User: The target is a DUF371 domain-containing protein from a Candidatus Bathyarchaeota archaeon.

Target sequence: MEIIEAHGHPNITALHRTTLEITKERKLTPRASCIVAVGATKGAADLSPSFRELVRMGGFITLRLKVGDMIFEVHGKGVRDLELSHPTDIVCRKSSYVCPRTLMIKADGAAYDVPRRMAQMLKDSAKTIRIELEAFL

Starting nanobody, numbered sequentially along the chain: EVKLVESGGGLVQPGGSLRLSCAASGSTSRLPLMGWYRQTPGKQRDLVADITIDGRTNYGDSVKGRFTISRDNTKNTVYLQMNSLKPEDTAVYYCYGEDKYDVEYWGQGTQVTVSS

A model of the two together, with the target as the first chain:
Amino acid sequence: MEIIEAHGHPNITALHRTTLEITKERKLTPRASCIVAVGATKGAADLSPSFRELVRMGGFITLRLKVGDMIFEVHGKGVRDLELSHPTDIVCRKSSYVCPRTLMIKADGAAYDVPRRMAQMLKDSAKTIRIELEAFL
Amino acid sequence: EVKLVESGGGLVQPGGSLRLSCAASGSTSRLPLMGWYRQTPGKQRDLVADITIDGRTNYGDSVKGRFTISRDNTKNTVYLQMNSLKPEDTAVYYCYGEDKYDVEYWGQGTQVTVSS
Repeated sequence: MEIIEAHGHPNITALHRTTLEITKERKLTPRASCIVAVGATKGAADLSPSFRELVRMGGFITLRLKVGDMIFEVHGKGVRDLELSHPTDIVCRKSSYVCPRTLMIKADGAAYDVPRRMAQMLKDSAKTIRIELEAFL
Repeated sequence: EVKLVESGGGLVQPGGSLRLSCAASGSTSRLPLMGWYRQTPGKQRDLVADITIDGRTNYGDSVKGRFTISRDNTKNTVYLQMNSLKPEDTAVYYCYGEDKYDVEYWGQGTQVTVSS
């Protein structure tokens, strides 16, 4: 299990229909509609060797967001081609697109699927967000 | 700016076939990902199929084996061949594209209706 801590940001919208992203960066760019957490303690490149091995073997992956008493999960698949090499970003994708940020493909959820009440809590920069990543065969 | 234009929707009987097309135009010459989502009233858009620029395909479970996605990179066009259509395939079909910066592009949608 990987544990990542992050924070909310007033510019989080969670409106991207096909991706969900967490990032170490603290600024939001025009691409920010997929970002649900900022100031994260880990990017894709920081994931442990054992976790990376499970992902590259095509494991089942769960990303779990926890803020306050709310939990949101995204489930997807790893593939051999995942580099997990991006220094700041981690992305879940409903699509099959692979890039250095991609943690999982064929995800069952994206930023748009985050419950509206939770998305509102994510706008508070004082909120601590706990992200848990699990992978298994 | 990228613009996606769908064509090929319409009314068809159960068991019939349709072919959807979507052309991408604008400053982006090739999108790394193109595909199709569909939406019925009151529901979110669901993945139908996508295809990468190098030909890697992905299908939603309910259409696997019946639908085939393909693309012509020289025309920046994606196609969806829909065979063995069922009433449950009735939806608005949206062309979808994503550039290398994860900017999403959506077409206006084309109605597909499967009814006797």

Reply: All structures and binding changes here come from computational predictions, not from laboratory measurements.

User: Can the Asn58Gly mutant out-bind the starting design?

Reply: Yes, it is predicted to bind far better, and becomes the best design so far. In CDR2, Asn58 packs against the target's Ser96 and Lys106, whereas glycine only grazes Ser96. Some packing on target Ser95 and Tyr97 is lost, but framework Tyr37 and Gln44 gain hydrogen bonds to the target's Ser95 backbone and Lys94, respectively. Removing the side chain may let the binder settle more comfortably against this loop.

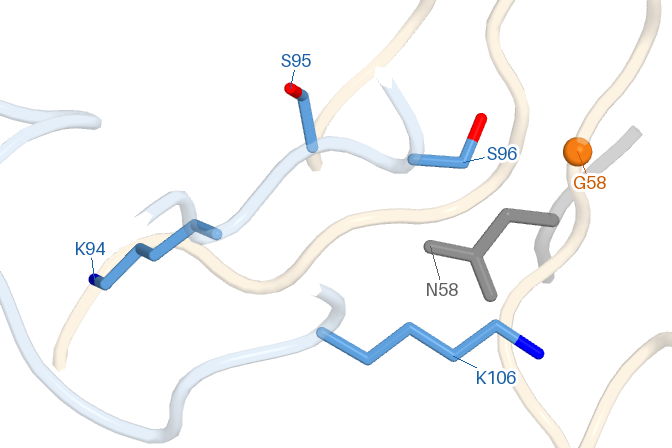
Asn58Gly near target Lys94, Ser95, Ser96 and Lys106, with the old side chain gray, the new one orange and target residues blue. Only one of the repeated predictions is pictured each time, with dashes for its possible hydrogen bonds; the text follows the consensus of the predictions, so the two can differ.

User: How does Leu33Phe alter the interaction?

Reply: The predicted interaction weakens. In CDR1, leucine touches target Tyr97, and the larger ring reaches Ser95 too. However, the binder's Tyr37 loses its packing on target Lys94, and Gln44 its hydrogen bond to the target's Asp108 backbone, which may outweigh the gain.

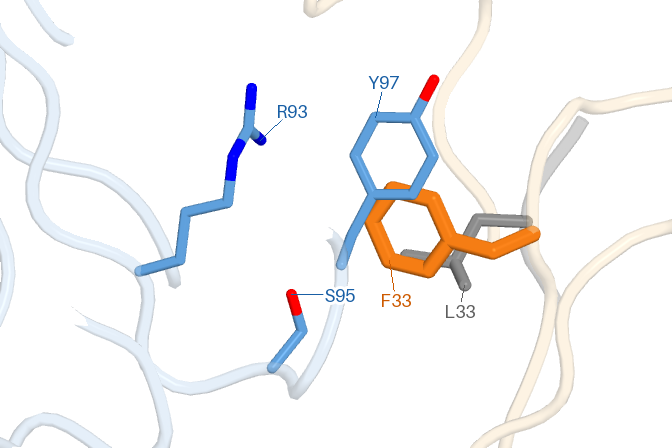
Leu33Phe with target Arg93, Ser95 and Tyr97.

User: I'm tempted to drop Arg30Ser/Leu33Phe. Would I miss a better binder?

Reply: No, drop it; predicted binding declines. CDR1 position 30 makes no lasting target contact as either residue. Phe33 again reaches target Ser95, while framework Tyr37 and Arg45 lose contacts with target Lys94. The serine does not rescue the phenylalanine.

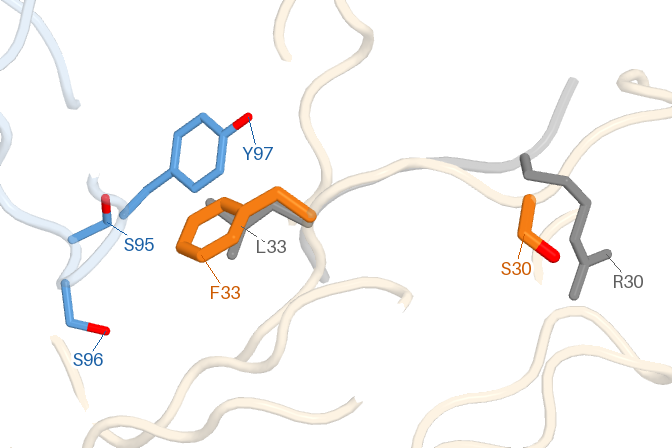
Arg30Ser/Leu33Phe with target Ser95, Ser96 and Tyr97.

User: Can Leu33Phe/Tyr101Asp beat the best design so far?

Reply: Yes, it is predicted to, and both mutations carry forward. Phe33 lies against target Ser95 and Tyr97. In CDR3, Tyr101 has no stable contact, while aspartate brushes target Arg31. Nearby, Glu98 gains hydrogen bonds to target Thr18 and Thr19, and Asp102 packs on target Cys34. Since Leu33Phe alone is worse, Tyr101Asp appears to tip the balance, perhaps because a negative charge suits this arginine-rich patch.

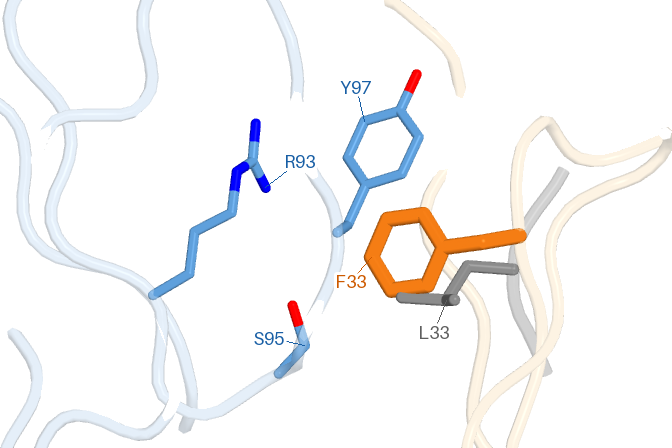
Leu33Phe in the double mutant, with target Arg93, Ser95 and Tyr97.

User: What does Tyr59Arg do to the interaction?

Reply: It is predicted to weaken it greatly. This CDR2 position hydrogen-bonds to target Lys106 through its backbone both before and after, so the contacts do not explain the drop. Positive charge may be unwelcome near that lysine, or the tyrosine may support the binder's own structure.

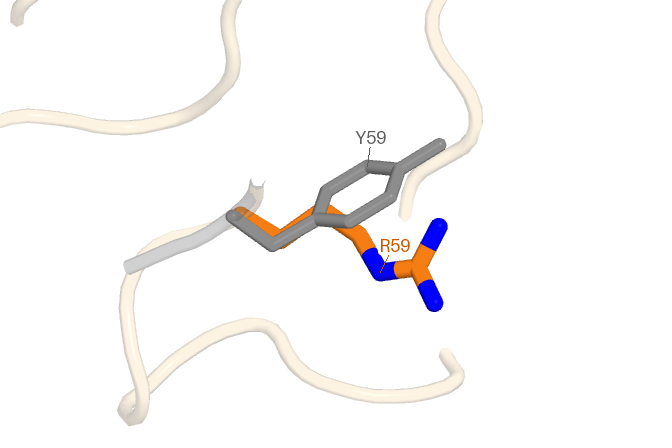
Tyr59Arg, with no target residue close enough to be drawn.

User: Would skipping Asp50Gly/Asp101Thr cost me a better binder?

Reply: No, predicted binding falls sharply. In CDR2, Asp50 packs on target Ser96 and hydrogen-bonds to its side chain and backbone; Asp101 only skims target Arg31. The mutant has no reliable modelled placement. Glycine cannot supply those side-chain bonds, a plausible cause, but the two mutations' effects cannot be separated.

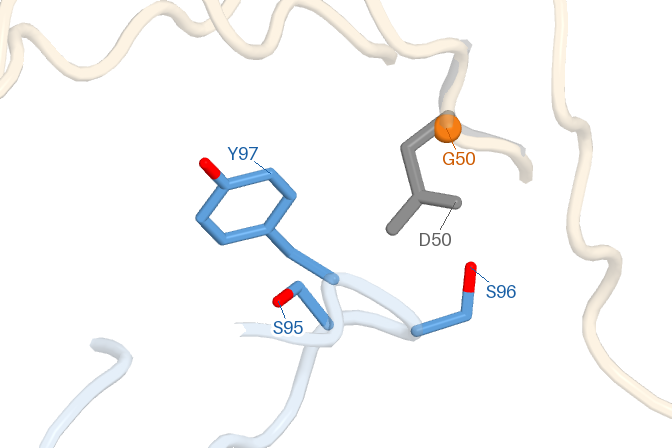
Asp50Gly, laid onto the earlier design's pose, with target Ser95, Ser96 and Tyr97.

User: Can Glu98His outdo the best design so far?

Reply: No, it falls far short in the prediction. Glu98 in CDR3 forms a salt bridge with target Arg93 and hydrogen bonds with Thr18 and Thr19. Histidine trades these for packing on target Tyr97. The binder's Asp102 picks up Arg93, but that apparently cannot replace a carboxylate at 98.

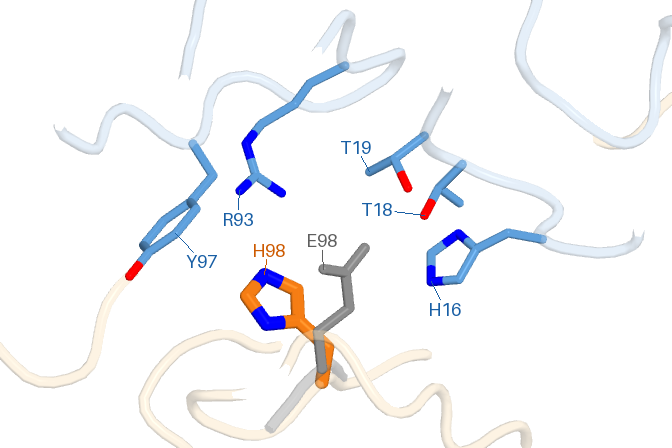
Glu98His with target Thr18, Thr19, Arg93 and Tyr97.

User: State how Pro32Leu changes the interaction.

Reply: The predicted interaction is enhanced, making this the best design so far. Pro32 in CDR1 hardly reaches target Tyr97, while leucine packs against it. The longer hydrophobic side chain probably covers the ring better, enough to offset the lost hydrogen bond between binder Glu98 and target Thr19.

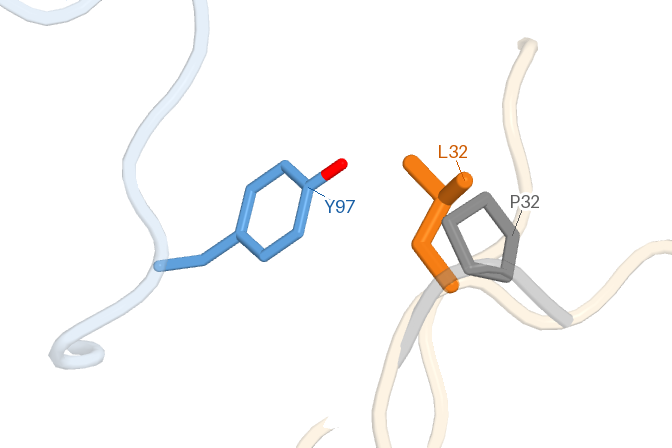
Pro32Leu with target Tyr97.

User: I'm inclined to leave out the reversion Phe33Leu. Would I miss an improvement?

Reply: No, it is predicted to bind worse. Leucine keeps target Tyr97 but gives up Ser95, and the binder's Leu32 also loses its packing on Tyr97. New salt bridges elsewhere do not compensate. Leucine was preferred before positions 32 and 101 changed, so the choice at 33 seems to depend on its surroundings.

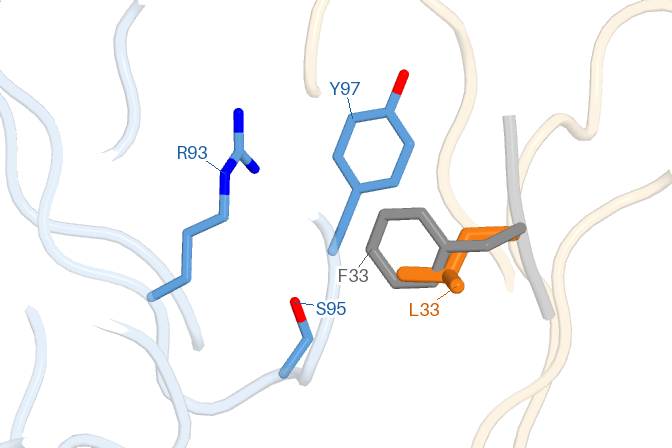
Phe33Leu with target Arg93, Ser95 and Tyr97.

User: Can Glu98Arg bind more tightly than the best design so far?

Reply: No, it is predicted to be far worse, with no dependable pose. Glutamate pairs with target Arg93 and hydrogen-bonds to Thr18. Arginine would bring positive charge toward positive charge. Together with the histidine result, this suggests the site wants an acid.

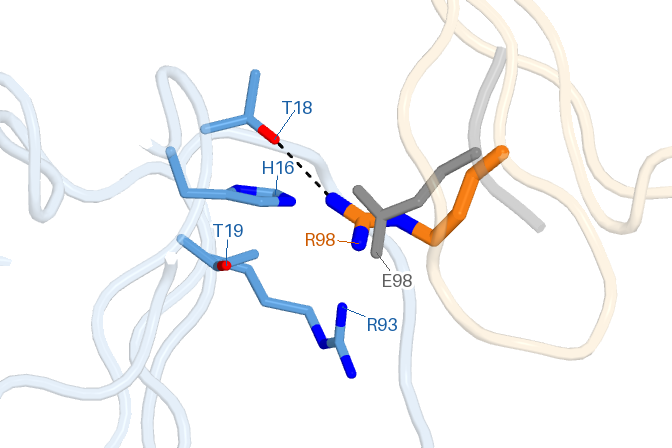
Glu98Arg with target His16, Thr18, Thr19 and Arg93.

User: How does Asp50His affect the interaction?

Reply: The predicted interaction is greatly diminished, and the binder's placement becomes uncertain. A bulkier, largely neutral ring probably cannot reproduce the aspartate's close hydrogen bonding to target Ser96. This time the mutation stands alone, so position 50 itself is sensitive.

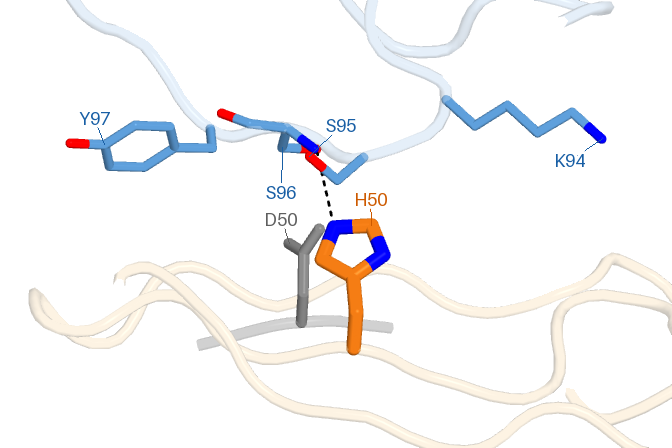
Asp50His with target Lys94, Ser95, Ser96 and Tyr97.

User: Would dropping Phe33Tyr mean missing a better binder?

Reply: No, predicted binding is about the same, so phenylalanine stays. Both rings rest on target Ser95 and Tyr97, and the added hydroxyl finds no new partner. The shared aromatic ring seems to be what counts.

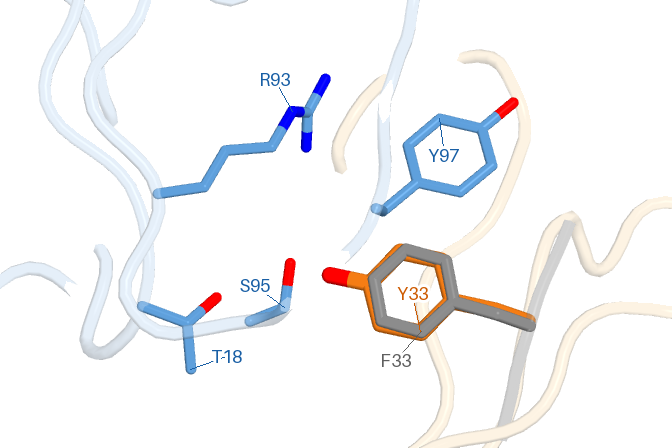
Phe33Tyr with target Thr18, Arg93, Ser95 and Tyr97.

User: Can Phe33Asn/Gly58Asp out-bind the best design so far?

Reply: No, it is predicted to fall far short, and no trustworthy pose emerges. Asparagine removes the ring that covers target Ser95 and Tyr97, while aspartate adds bulk and charge where glycine sits next to target Ser96. Either could be responsible.

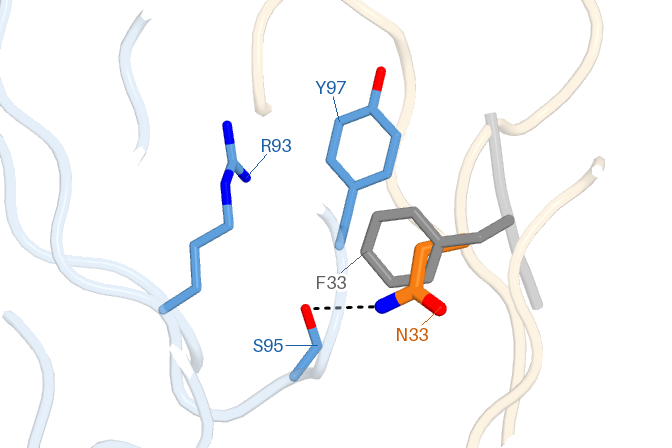
Phe33Asn in the double mutant, with target Arg93, Ser95 and Tyr97.

User: What does reverting with Gly58Asn do to the interaction?

Reply: It weakens it greatly in the prediction. Asparagine packs more fully on target Ser96, but the binder's Leu47, Thr52 and Glu104 lose their packing on target Ser95, Tyr97 and Arg17, respectively. One closer contact seems to come at the cost of the wider fit.

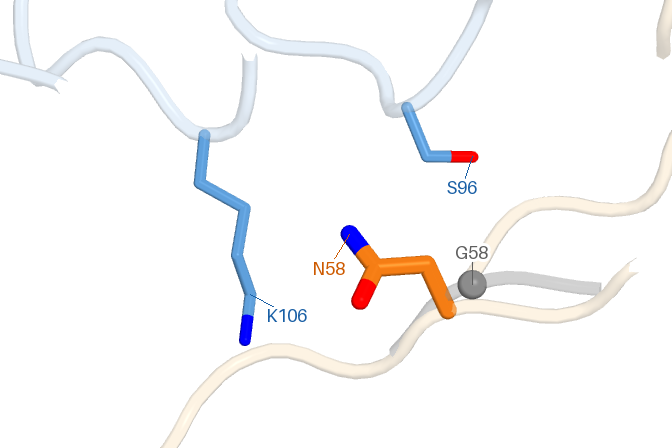
Gly58Asn with target Ser96 and Lys106.

User: I'm tempted to cut Phe33Ile from the panel. Would I lose a better binder?

Reply: No, cut it; a large decline is predicted. Like leucine, isoleucine touches target Tyr97 but misses Ser95, so hydrophobicity alone seems insufficient. The contacts do not show why it fares worse than leucine, though its branching near the backbone may fit poorly.

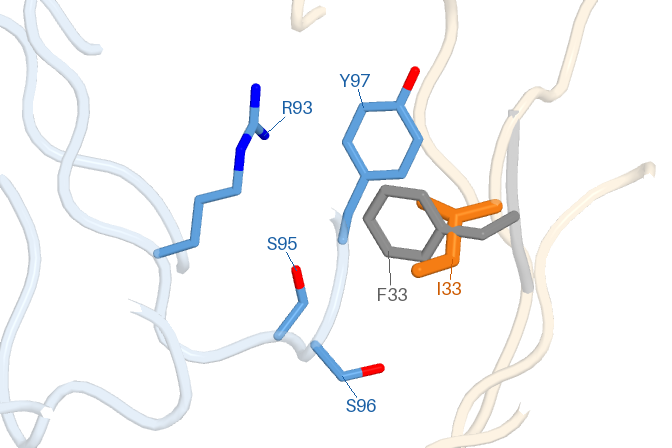
Phe33Ile with target Arg93, Ser95, Ser96 and Tyr97.

User: Can Gly58Pro beat the best design so far?

Reply: No, its predicted binding is weaker. Proline loses glycine's light touch on target Ser96, although neighboring Tyr59 gains packing on target Val79. As with asparagine, the position may need the room or backbone freedom that glycine offers.

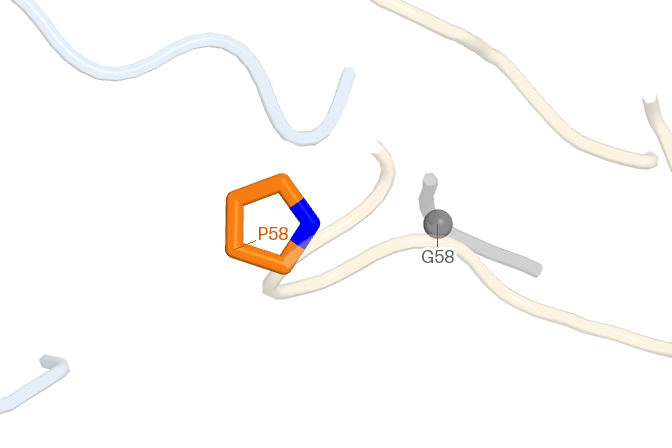
Gly58Pro, with the old binder laid onto the new pose and no target residue close enough to be drawn.

User: How does Phe33Pro/Thr57Trp alter the interaction?

Reply: The predicted interaction is much diminished. Proline retains target Tyr97 but not Ser95, and the binder's Tyr37 loses its hydrogen bond to the Ser95 backbone. In CDR2, tryptophan only skirts target Ser96, as threonine does. Losing the ring at 33 fits the earlier pattern, but neither mutation is isolated.

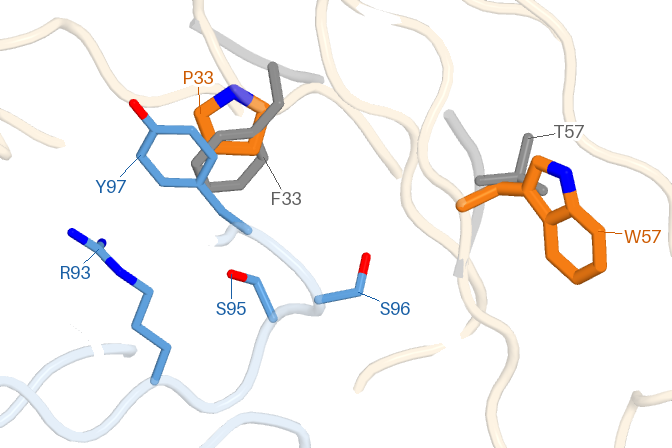
Phe33Pro/Thr57Trp with target Arg93, Ser95, Ser96 and Tyr97.

User: If I set aside Asp102Asn, would I miss a better binder?

Reply: No, it is predicted to bind about equally, so aspartate stays. Either residue at this CDR3 position packs on target Cys34 and hydrogen-bonds through its backbone to target His16. Asparagine turns the salt bridge with target Arg101 into a hydrogen bond, but removes a like-charge pairing with target Glu21. The two effects may cancel.

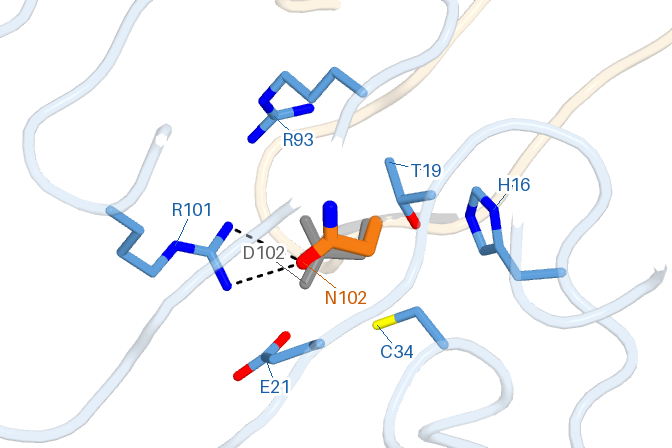
Asp102Asn with target His16, Glu21, Cys34 and Arg101.

User: Which design is best overall, and what does this target want?

Reply: The best is Pro32Leu/Leu33Phe/Asn58Gly/Tyr101Asp, predicted to bind far better than the start, with a confidently modelled interface.

Its sequence: EVKLVESGGGLVQPGGSLRLSCAASGSTSRLLFMGWYRQTPGKQRDLVADITIDGRTGYGDSVKGRFTISRDNTKNTVYLQMNSLKPEDTAVYYCYGEDKDDVEYWGQGTQVTVSS

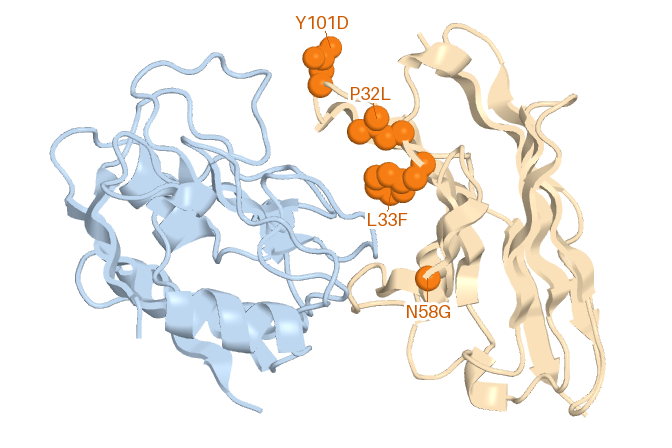
The whole final complex, with the target pale blue, the binder pale orange and side chains that differ from the start as orange spheres.

The predictions favor a close fit around the target loop from Lys94 to Tyr97. On the binder, that means leucine at 32 against Tyr97, phenylalanine or tyrosine at 33 across Ser95 and Tyr97, aspartate at 50 to hydrogen-bond with Ser96, and glycine at 58. Framework Tyr37, Gln44, Arg45 and Leu47 also contact this loop, though none is varied here.

In CDR3, they favor glutamate at 98, bridging target Arg93 and Thr18. Aspartate is preferred over tyrosine at 101 when Phe33 is present, and 102 accepts aspartate or asparagine. The binder's Tyr96, Glu104 and Trp106, also unvaried, hold the target stretch from His16 to Thr18.

The predictions argue against histidine at 50 or 98, arginine at 59 or 98, asparagine or proline at 58 and, once the other mutations are in place, non-aromatic residues at 33.